# Binding a strand and a helix of a Ceratobasidiaceae SET domain protein

This site on a SET domain-containing protein from Ceratobasidiaceae poses a mixed chemical problem. An exposed strand offers backbone hydrogen bonds but carries acidic side chains, which are costly to bury unpaired, while the neighboring helix presents a hydrophobic surface. Every structure and binding outcome described here comes from prediction rather than measurement.

Target sequence: MSIDHLYQFPDLLEVDIHPGSFNSGLKSLTTFKKDQVVAFLTGMSRVQAKSWSTVQCGPGPNDHLELNSVLVYANHSCSPNVIVDVGASDSNKWHFRALKDISPGDDITFFYPSTEWDMMQAFDCKCQEKNCLGNIQGSKYLTYEEVEARGFVSPHIAQLMEERDGGCDTSSRNSD

Starting binder, 78 residues: MEEVYNKLVEALGTGKISKEELKELLKDYLDELHKLIDSIPEVRVVKKEGNSVIMNLGDRFKMRYFKDGSLRLRAISQ

Modelled complex:
């Protein structure tokens, strides 16, 4: 993580740090109303391979981006308060948007499978929400309804689910 | 443990803490935080607010250290 990432969004967002590895988060400094744009993905770059810090932006195996800002500190929640919208054909319109009202001091969280099909690193979610899915590996391992219930399904995830579910039925089971 | 918090509260008396002492107190935090502390000329300890101590890292960053060991870090807008 570059120190330069900390200069972006200084009046809107704040990094929350705890001792140890991978123990950080992103906090709101201000109020966002439901459907308000929280941040555009300024400074993002397209990359060929996914990593712990990338966001998937399309259905192909090389459709990933680096956020290159404090937005990388946004953690997963099974009950998120933002969505990551990378659906527009014009990538200058890609953004984080509030899913519900956000108050100063709130964590900024999104549902990682809403953009990620098959994550390189699965993890056990510790959000402790009533609707928590437990192990998080990406939308490949979830139903459309499970992802939709968290507030947003990216167009590329919906496409990949349709390809997984709506294809030819090639059942190998034979009845006796 | 509140040991780090208490030392930062004590530093309010002088309004200062050396970069070396702050890095030692925060030794279990991310390396990027240590690099940030190295990048600024001085640390001023500004005030206590609730269960936190507020510090200015040069004129570039504000850090708020909480009694529970969490910290918040933001850039100071220009």
């Amino acid at each position: 993580m570059s120190i330069d990432h900390l200069y972006q969004f200084p009046d809107l967002l704040e990094v929350d740090i705890h001792p140890g590895s991978f123990n950080s988060g992103l906090k709101s400094l201000t109020t966002f109303k439901k459907d308000q744009v929280v941040a555009f993905l300024t400074g993002m770059s397209r990359v060929q391979a996914k990593s712990w810090s990338t966001v998937q932006c399309g259905p192909g195996p090389n459709d990933h981006l680096e956020l290159n800002s404090v937005l990388v500190y946004a953690n997963h929640s099974c009950s998120p308060n933002v969505i990551v919208d990378v659906g527009a054909s014009d990538s200058n319109k890609w953004h984080f948007r509030a899913l519900k009202d956000i108050s100063p001091g709130d964590d900024i969280t999104f549902f990682y499978p809403s953009t990620e099909w098959d994550m390189m690193q699965a993890f056990d979610c510790k959000c402790q929400e009533k609707n928590c899915l437990g192990n998080i590996q990406g939308s490949k391992y979830l139903t459309y309804e499970e992802v939709e219930a968290r507030g947003f399904v990216s167009p590329h995830i919906a496409q990949l689910m349709e390809e997984r579910d709506g294809g030819c039925d090639t059942s190998s089971r034979n009845s006796d | 443990m509140e040991e780090v918090y208490n030392k930062l509260v004590e530093a309010l008396g002088t309004g200062k803490i050396s970069k070396e002492e702050l890095k030692e107190l925060l030794k279990d935090y991310l390396d990027e935080l240590h690099k940030l502390i190295d990048s600024i000329p001085e640390v001023r300890v500004v005030k206590k607010e609730g269960n936190s101590v507020i510090m200015n890292l040069g004129d570039r960053f504000k850090m708020r250290y909480f009694k529970d060991g969490s910290l918040r870090l933001r850039a100071i807008s220009q």

The binder's strand 4 pairs with the target through backbone hydrogen bonds, Leu71 to target Ile17 and Leu73 to target Val15. Its Arg72 and Arg74 meet the target's acids, while Leu36 and Phe61 rest on the target's amino-terminal helix. Mutations are always in the binder, and each design is built on and compared with the running best, initially the starting sequence.

## Strand 4 and its flanks

Glu32→Ile + Arg60→Phe + Leu71→Phe + Ala75→Thr leaves predicted affinity about the same. In a shifted pose, Ile32 in helix 3 gains packing on target Leu6 and Tyr73, and the loop residue Phe60 reaches target Tyr7. Phe71 keeps its predecessor's contacts, and Thr75 adds hydrogen bonds to the backbone of target Phe9 and Asp11. These gains may be offset by the binder's Asp28 and Tyr29 leaving the target's His18–Gly20 loop.

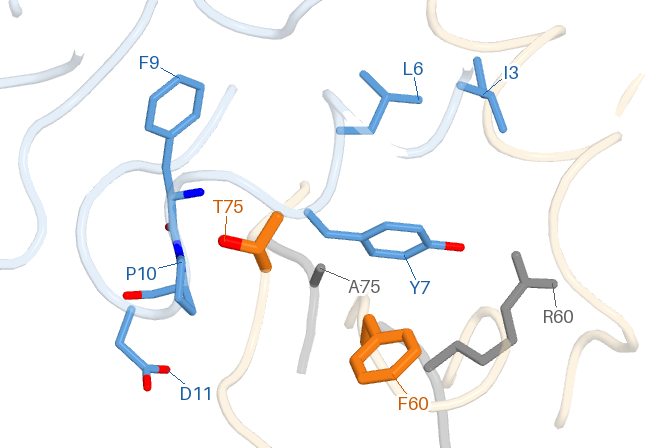
Ala75→Thr and Arg60→Phe near target Tyr7, Phe9 and Asp11, with old side chains gray, new ones orange and target residues blue. Throughout, dashed lines are the polar contacts of just the one model drawn; the description keeps to bonds found in a majority of the models.

Leu30→Arg + Glu32→Val + Leu36→Phe + Arg72→Asn is also computed to be neutral. Loop position 30 moves from target Ile17 to Trp52, Val32 finds target Tyr73, and position 36 in helix 3 trades target Ile3 for Leu6. Asn72 still lies against target Glu14 and Asp16 but cannot form arginine's salt bridges, a loss the other changes may mask.

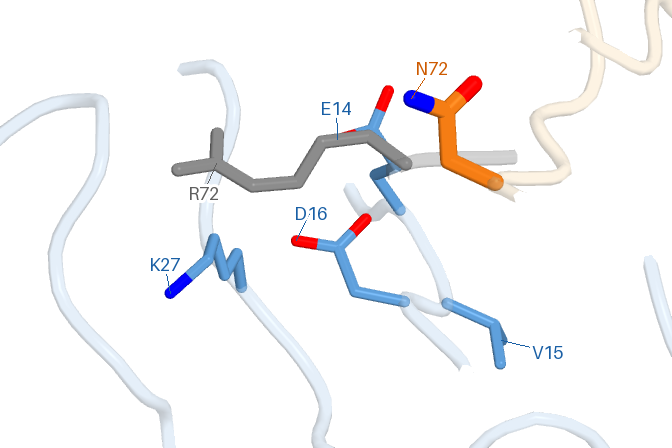
Arg72→Asn beside target Glu14, Asp16 and Lys27.

With Arg72→Phe alone, predicted affinity decreases. The ring covers target Glu14 and Asp16 where arginine formed salt bridges with both, probably excluding water without compensating their charge.

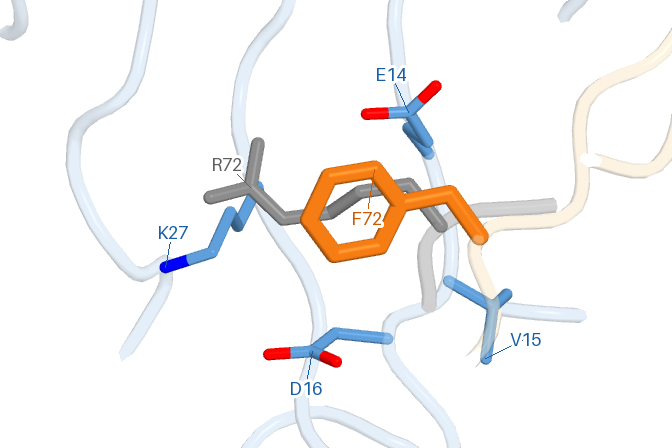
Arg72→Phe beside target Glu14, Asp16 and Lys27.

Arg74→Ser makes little difference to predicted affinity. Serine gives up a salt bridge with target Asp11, a hydrogen bond to the Pro10 backbone and packing on Leu29, so these appear dispensable here. Meanwhile the binder's Arg64, on strand 3, takes over the salt bridge to target Glu14 from Arg72. The starting sequence remains the running best.

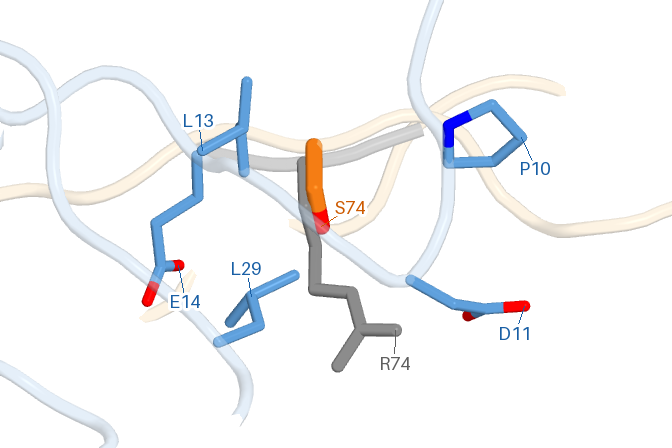
Arg74→Ser near target Pro10, Asp11, Glu14 and Leu29.

## Near target Asp16 and His18

Phe66→Leu + Ser70→Gln is computed to be favorable and becomes the running best. Position 66, on strand 3, has no lasting target contact with either residue, and Gln70, on strand 4, rests on target His18 as serine did. The binder's Arg64 again takes over target Glu14, and its Leu73 reaches target Met1, but the mutated residues' own contacts do not explain the gain.

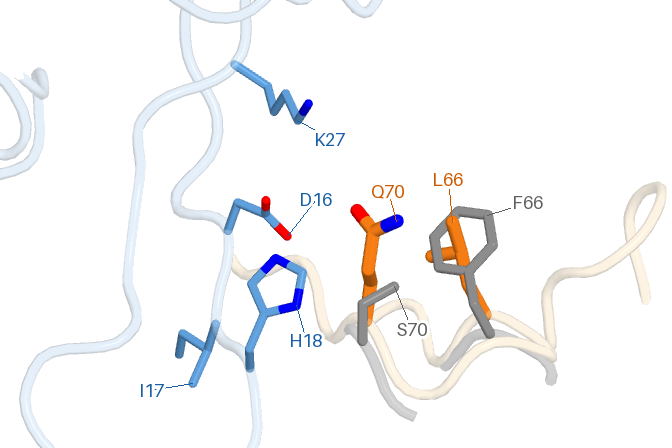
Ser70→Gln and Phe66→Leu, shown with target Asp16, Ile17 and His18.

The reversion Gln70→Ser increases predicted affinity further and is carried forward. Serine now donates a hydrogen bond to target Asp16 instead of leaning on His18, and the binder's Tyr29 adds packing on target Ile17. This design differs from the start only by Phe66→Leu, which isolates that mutation as beneficial, perhaps through how the binder's sheet settles.

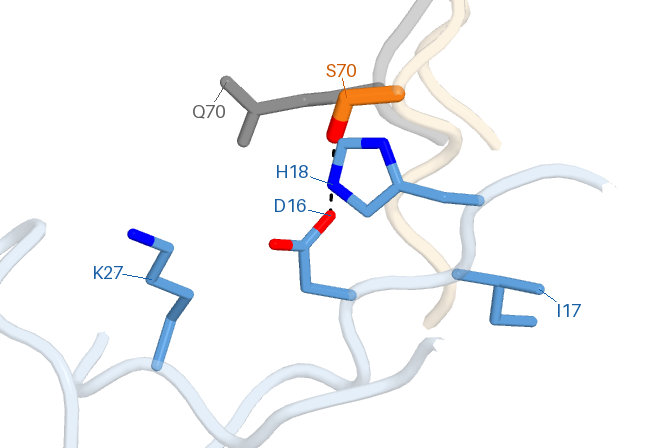
Gln70→Ser beside target Asp16 and His18.

## The acidic face and the paired strand

Arg60→His + Arg64→Glu + Leu71→Ile + Arg74→Lys is computed to be strongly unfavorable. His60 loses the hydrogen bond and packing that arginine now makes with target Tyr7, and Glu64 replaces the partner of target Glu14 with a like charge. Ile71 preserves the strand pairing, but Lys74 leaves target Asp11 for Glu14. The pose shifts, drawing the binder's Phe61 off target Ile3 and Leu6, and no single cause can be assigned.

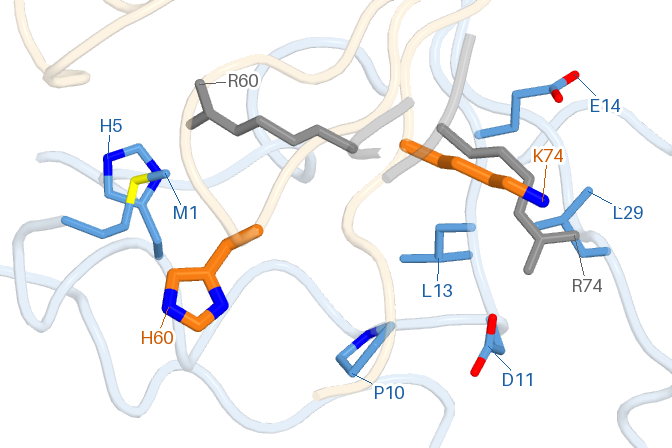
Arg74→Lys and Arg60→His, shown with target Pro10, Asp11, Glu14 and Leu29.

Predicted affinity decreases with Glu32→Asp + Ser70→Ala + Leu71→Ala + Arg72→Lys. Asp32 moves from target Met1 to Trp52 and Tyr73, Ala70 has no hydroxyl for target Asp16, and Ala71 keeps its backbone bond but no longer packs on target Ile17. Lys72 retains the salt bridge with Asp16, yet the pose shifts and the binder's Phe61 again loses part of the helix.

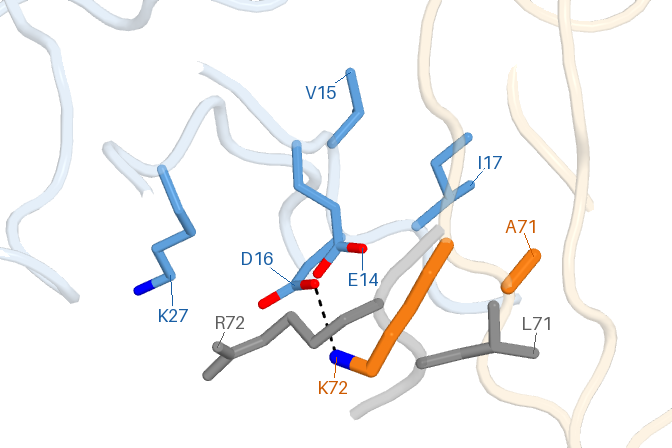
Arg72→Lys and Leu71→Ala against target Glu14, Asp16 and Ile17.

Ser70→Thr is computed to be unfavorable, although it adds only a methyl group. The hydrogen bond switches from target Asp16 to His18, and the binder's Arg64 releases target Glu14. A branched side chain may be unable to place its hydroxyl as serine does.

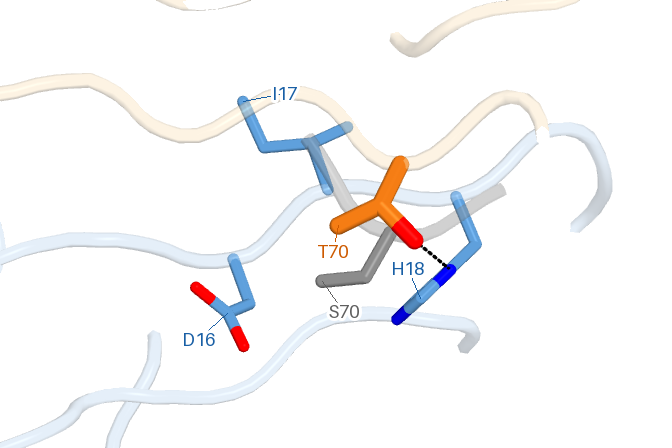
Ser70→Thr beside target Asp16 and His18.

For Tyr29→Phe + Arg60→Lys + Arg64→Leu + Ala75→Glu, predicted affinity decreases sharply, and no reliable complex emerges. The original residues contact the target's Ile17–Pro19 segment (position 29), Tyr7 (60 and 75) and Glu14 (64). Removing a positive charge and adding a negative one plausibly suits this acidic surface poorly.

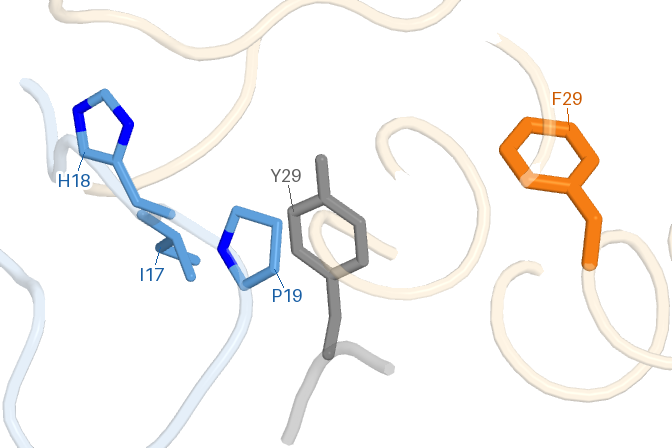
Tyr29→Phe, laid onto the earlier design's pose, near target Ile17, His18 and Pro19.

Arg64→Lys + Arg72→Met produces a large decrease in predicted affinity. Lys64 keeps the charge but not the salt bridge to target Glu14, and Met72 only packs on Glu14, abandoning Asp16. The binder's Ser70 also lets go of Asp16. Leaving both acids unpartnered is a likely cause.

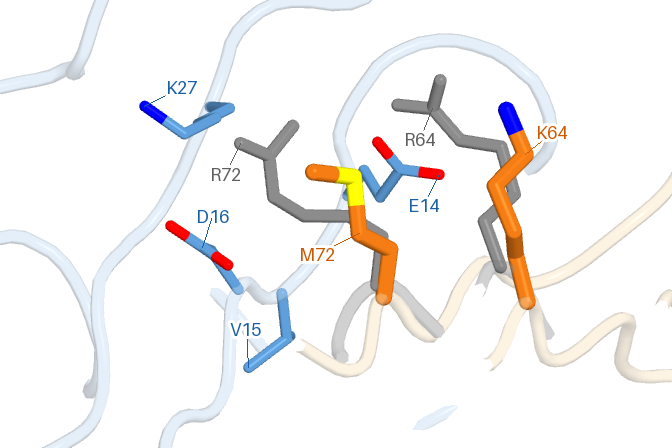
Arg72→Met and Arg64→Lys near target Glu14, Asp16 and Lys27.

Glu32→Ile + Ser70→Phe + Arg72→Asn + Ala75→Ile is computed to be highly unfavorable, with no trustworthy pose from which to read new contacts. The mutations remove both the hydroxyl and the positive charge that serve target Asp16, add bulk beside target Tyr7, and replace the glutamate resting on target Met1. Ile32 and Asn72 each appeared in a neutral design, so suspicion falls on the other two or on the combination.

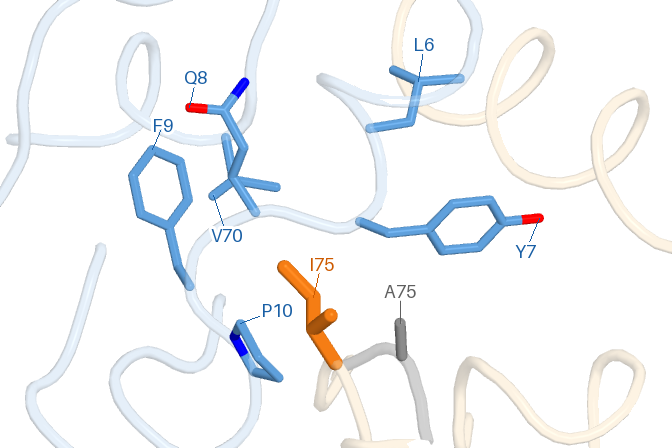
Ala75→Ile near target Leu6, Tyr7 and Pro10.

Predicted affinity decreases steeply with Arg72→Lys + Ser77→Asn. Lys72 forms salt bridges with both target Glu14 and Asp16, but Asn77, in the loop after strand 4, loses serine's hydrogen bond to target Asp11. As in the other Lys72 design, the pose shifts and the binder's Phe61 leaves target Ile3 and Leu6. Salt bridges alone thus seem insufficient.

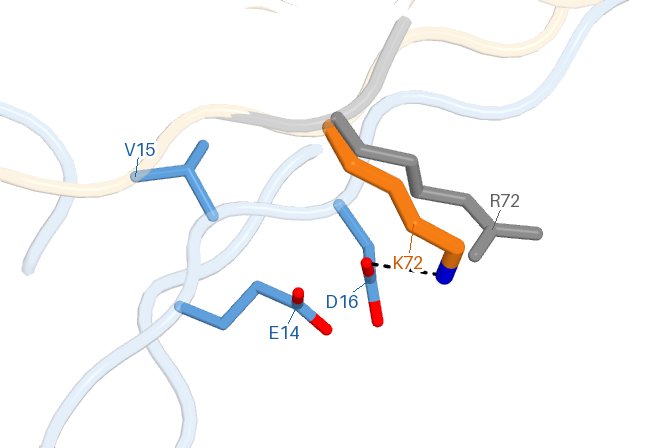
Arg72→Lys beside target Glu14 and Asp16, with the old binder laid onto the new pose.

Tyr29→Phe + Leu36→Arg + Arg72→Tyr + Leu73→His is computed to be very unfavorable, and its placement on the target is uncertain. Position 29 loses a hydroxyl near target His18, and position 72 loses its charge beside target Asp16. Two leucines near target Leu6 become polar, which probably suits that hydrophobic surface badly.

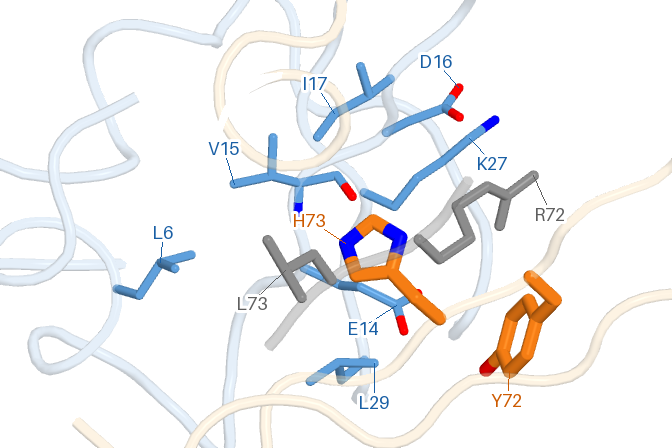
Arg72→Tyr and Leu73→His, laid onto the earlier design's pose, near target Leu6, Glu14, Val15 and Asp16.

## The target's amino-terminal helix

With Leu30→Pro + Leu36→Phe + Pro41→Glu + Phe61→Ile, predicted affinity increases, giving a new running best. Pro30 packs on target Ile17, whereas leucine only grazed Gly20. Phe36 spreads over target Met1, Ile3 and Asp4, where leucine had little contact, and the smaller Ile61 on strand 3 keeps target Leu6 and Tyr7 while yielding Ile3. Loop position 41 stays off the interface. Redistributing bulk may fit the helix better, although no mutation is isolated and Phe36 also occurred in a neutral design.

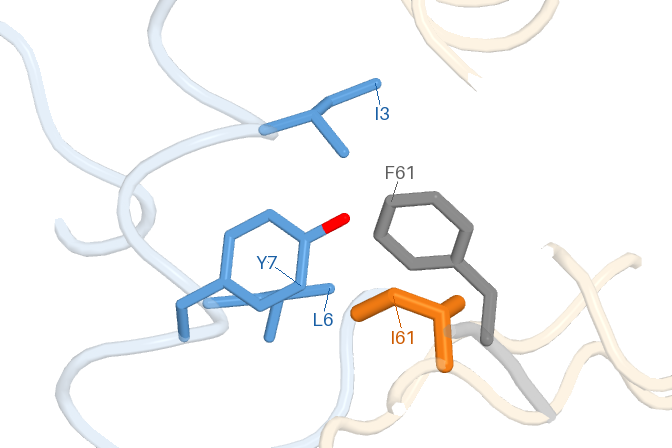
Phe61→Ile against target Ile3, Leu6 and Tyr7.

Glu32→Leu + Leu71→Ile is computed to be unfavorable. In the running best, Glu32 hydrogen-bonds to the backbone of target Ser2 and Ile3 and to Tyr73, apparently capping the helix, whereas leucine merely packs on Tyr73. Ile71 adds packing on target Ile17, but the binder's Ser70 and Ala75 lose their bonds to target Asp16 and Asp11. Glu32 lacked these capping bonds when hydrophobic replacements were tolerated earlier, so its value may depend on the pose.

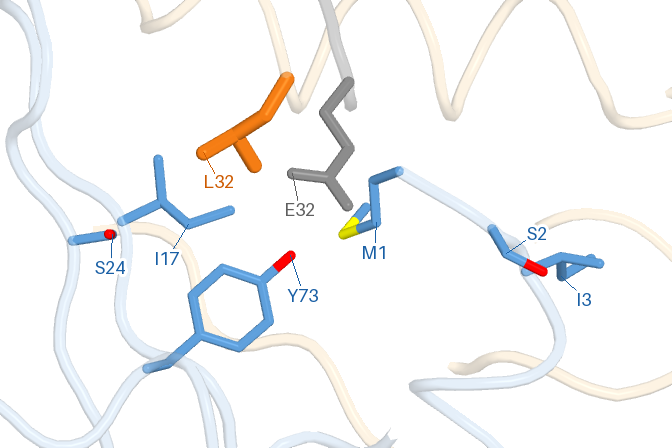
Glu32→Leu near target Ser2, Ile3 and Tyr73.

## What the target wants from a binder

The best design overall carries Leu30→Pro + Leu36→Phe + Pro41→Glu + Phe61→Ile + Phe66→Leu. Its interface is modelled with confidence, and its predicted affinity is far above that of the start.

Final binder: MEEVYNKLVEALGTGKISKEELKELLKDYPDELHKFIDSIEEVRVVKKEGNSVIMNLGDRIKMRYLKDGSLRLRAISQ

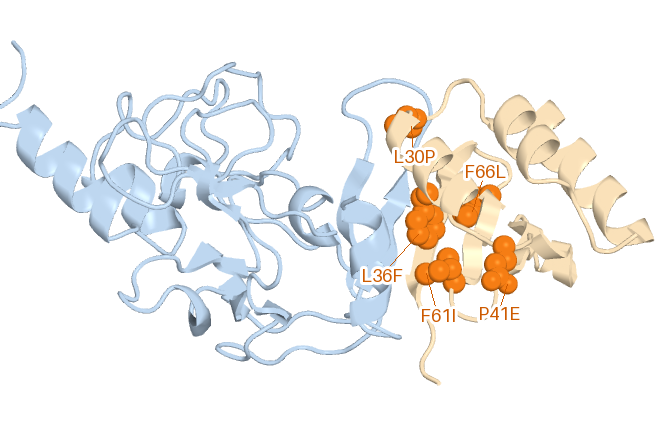
The whole final complex, with the target pale blue, the binder pale orange and side chains that differ from the start as orange spheres.

The predictions favor a strand whose positions 71, 73 and 75 pair with the backbone of target Ile17, Val15 and Asp11. Along it they favor a small hydroxyl at 70 and arginine at 72 for target Asp16, with Arg64 nearby for Glu14. Arg74 appears more replaceable.

Evidence from grouped mutations supports hydrophobic residues at 36, 61 and 73 against the target helix, glutamate at 32 to cap it, Tyr29 and Pro30 over target Ile17, and serine at 77 for target Asp11. Leucine is preferred to phenylalanine at 66, away from the interface.

The predictions argue against larger side chains at 70, hydrophobic ones at 72, and combinations that unpair the target's acids or pull the binder off the helix.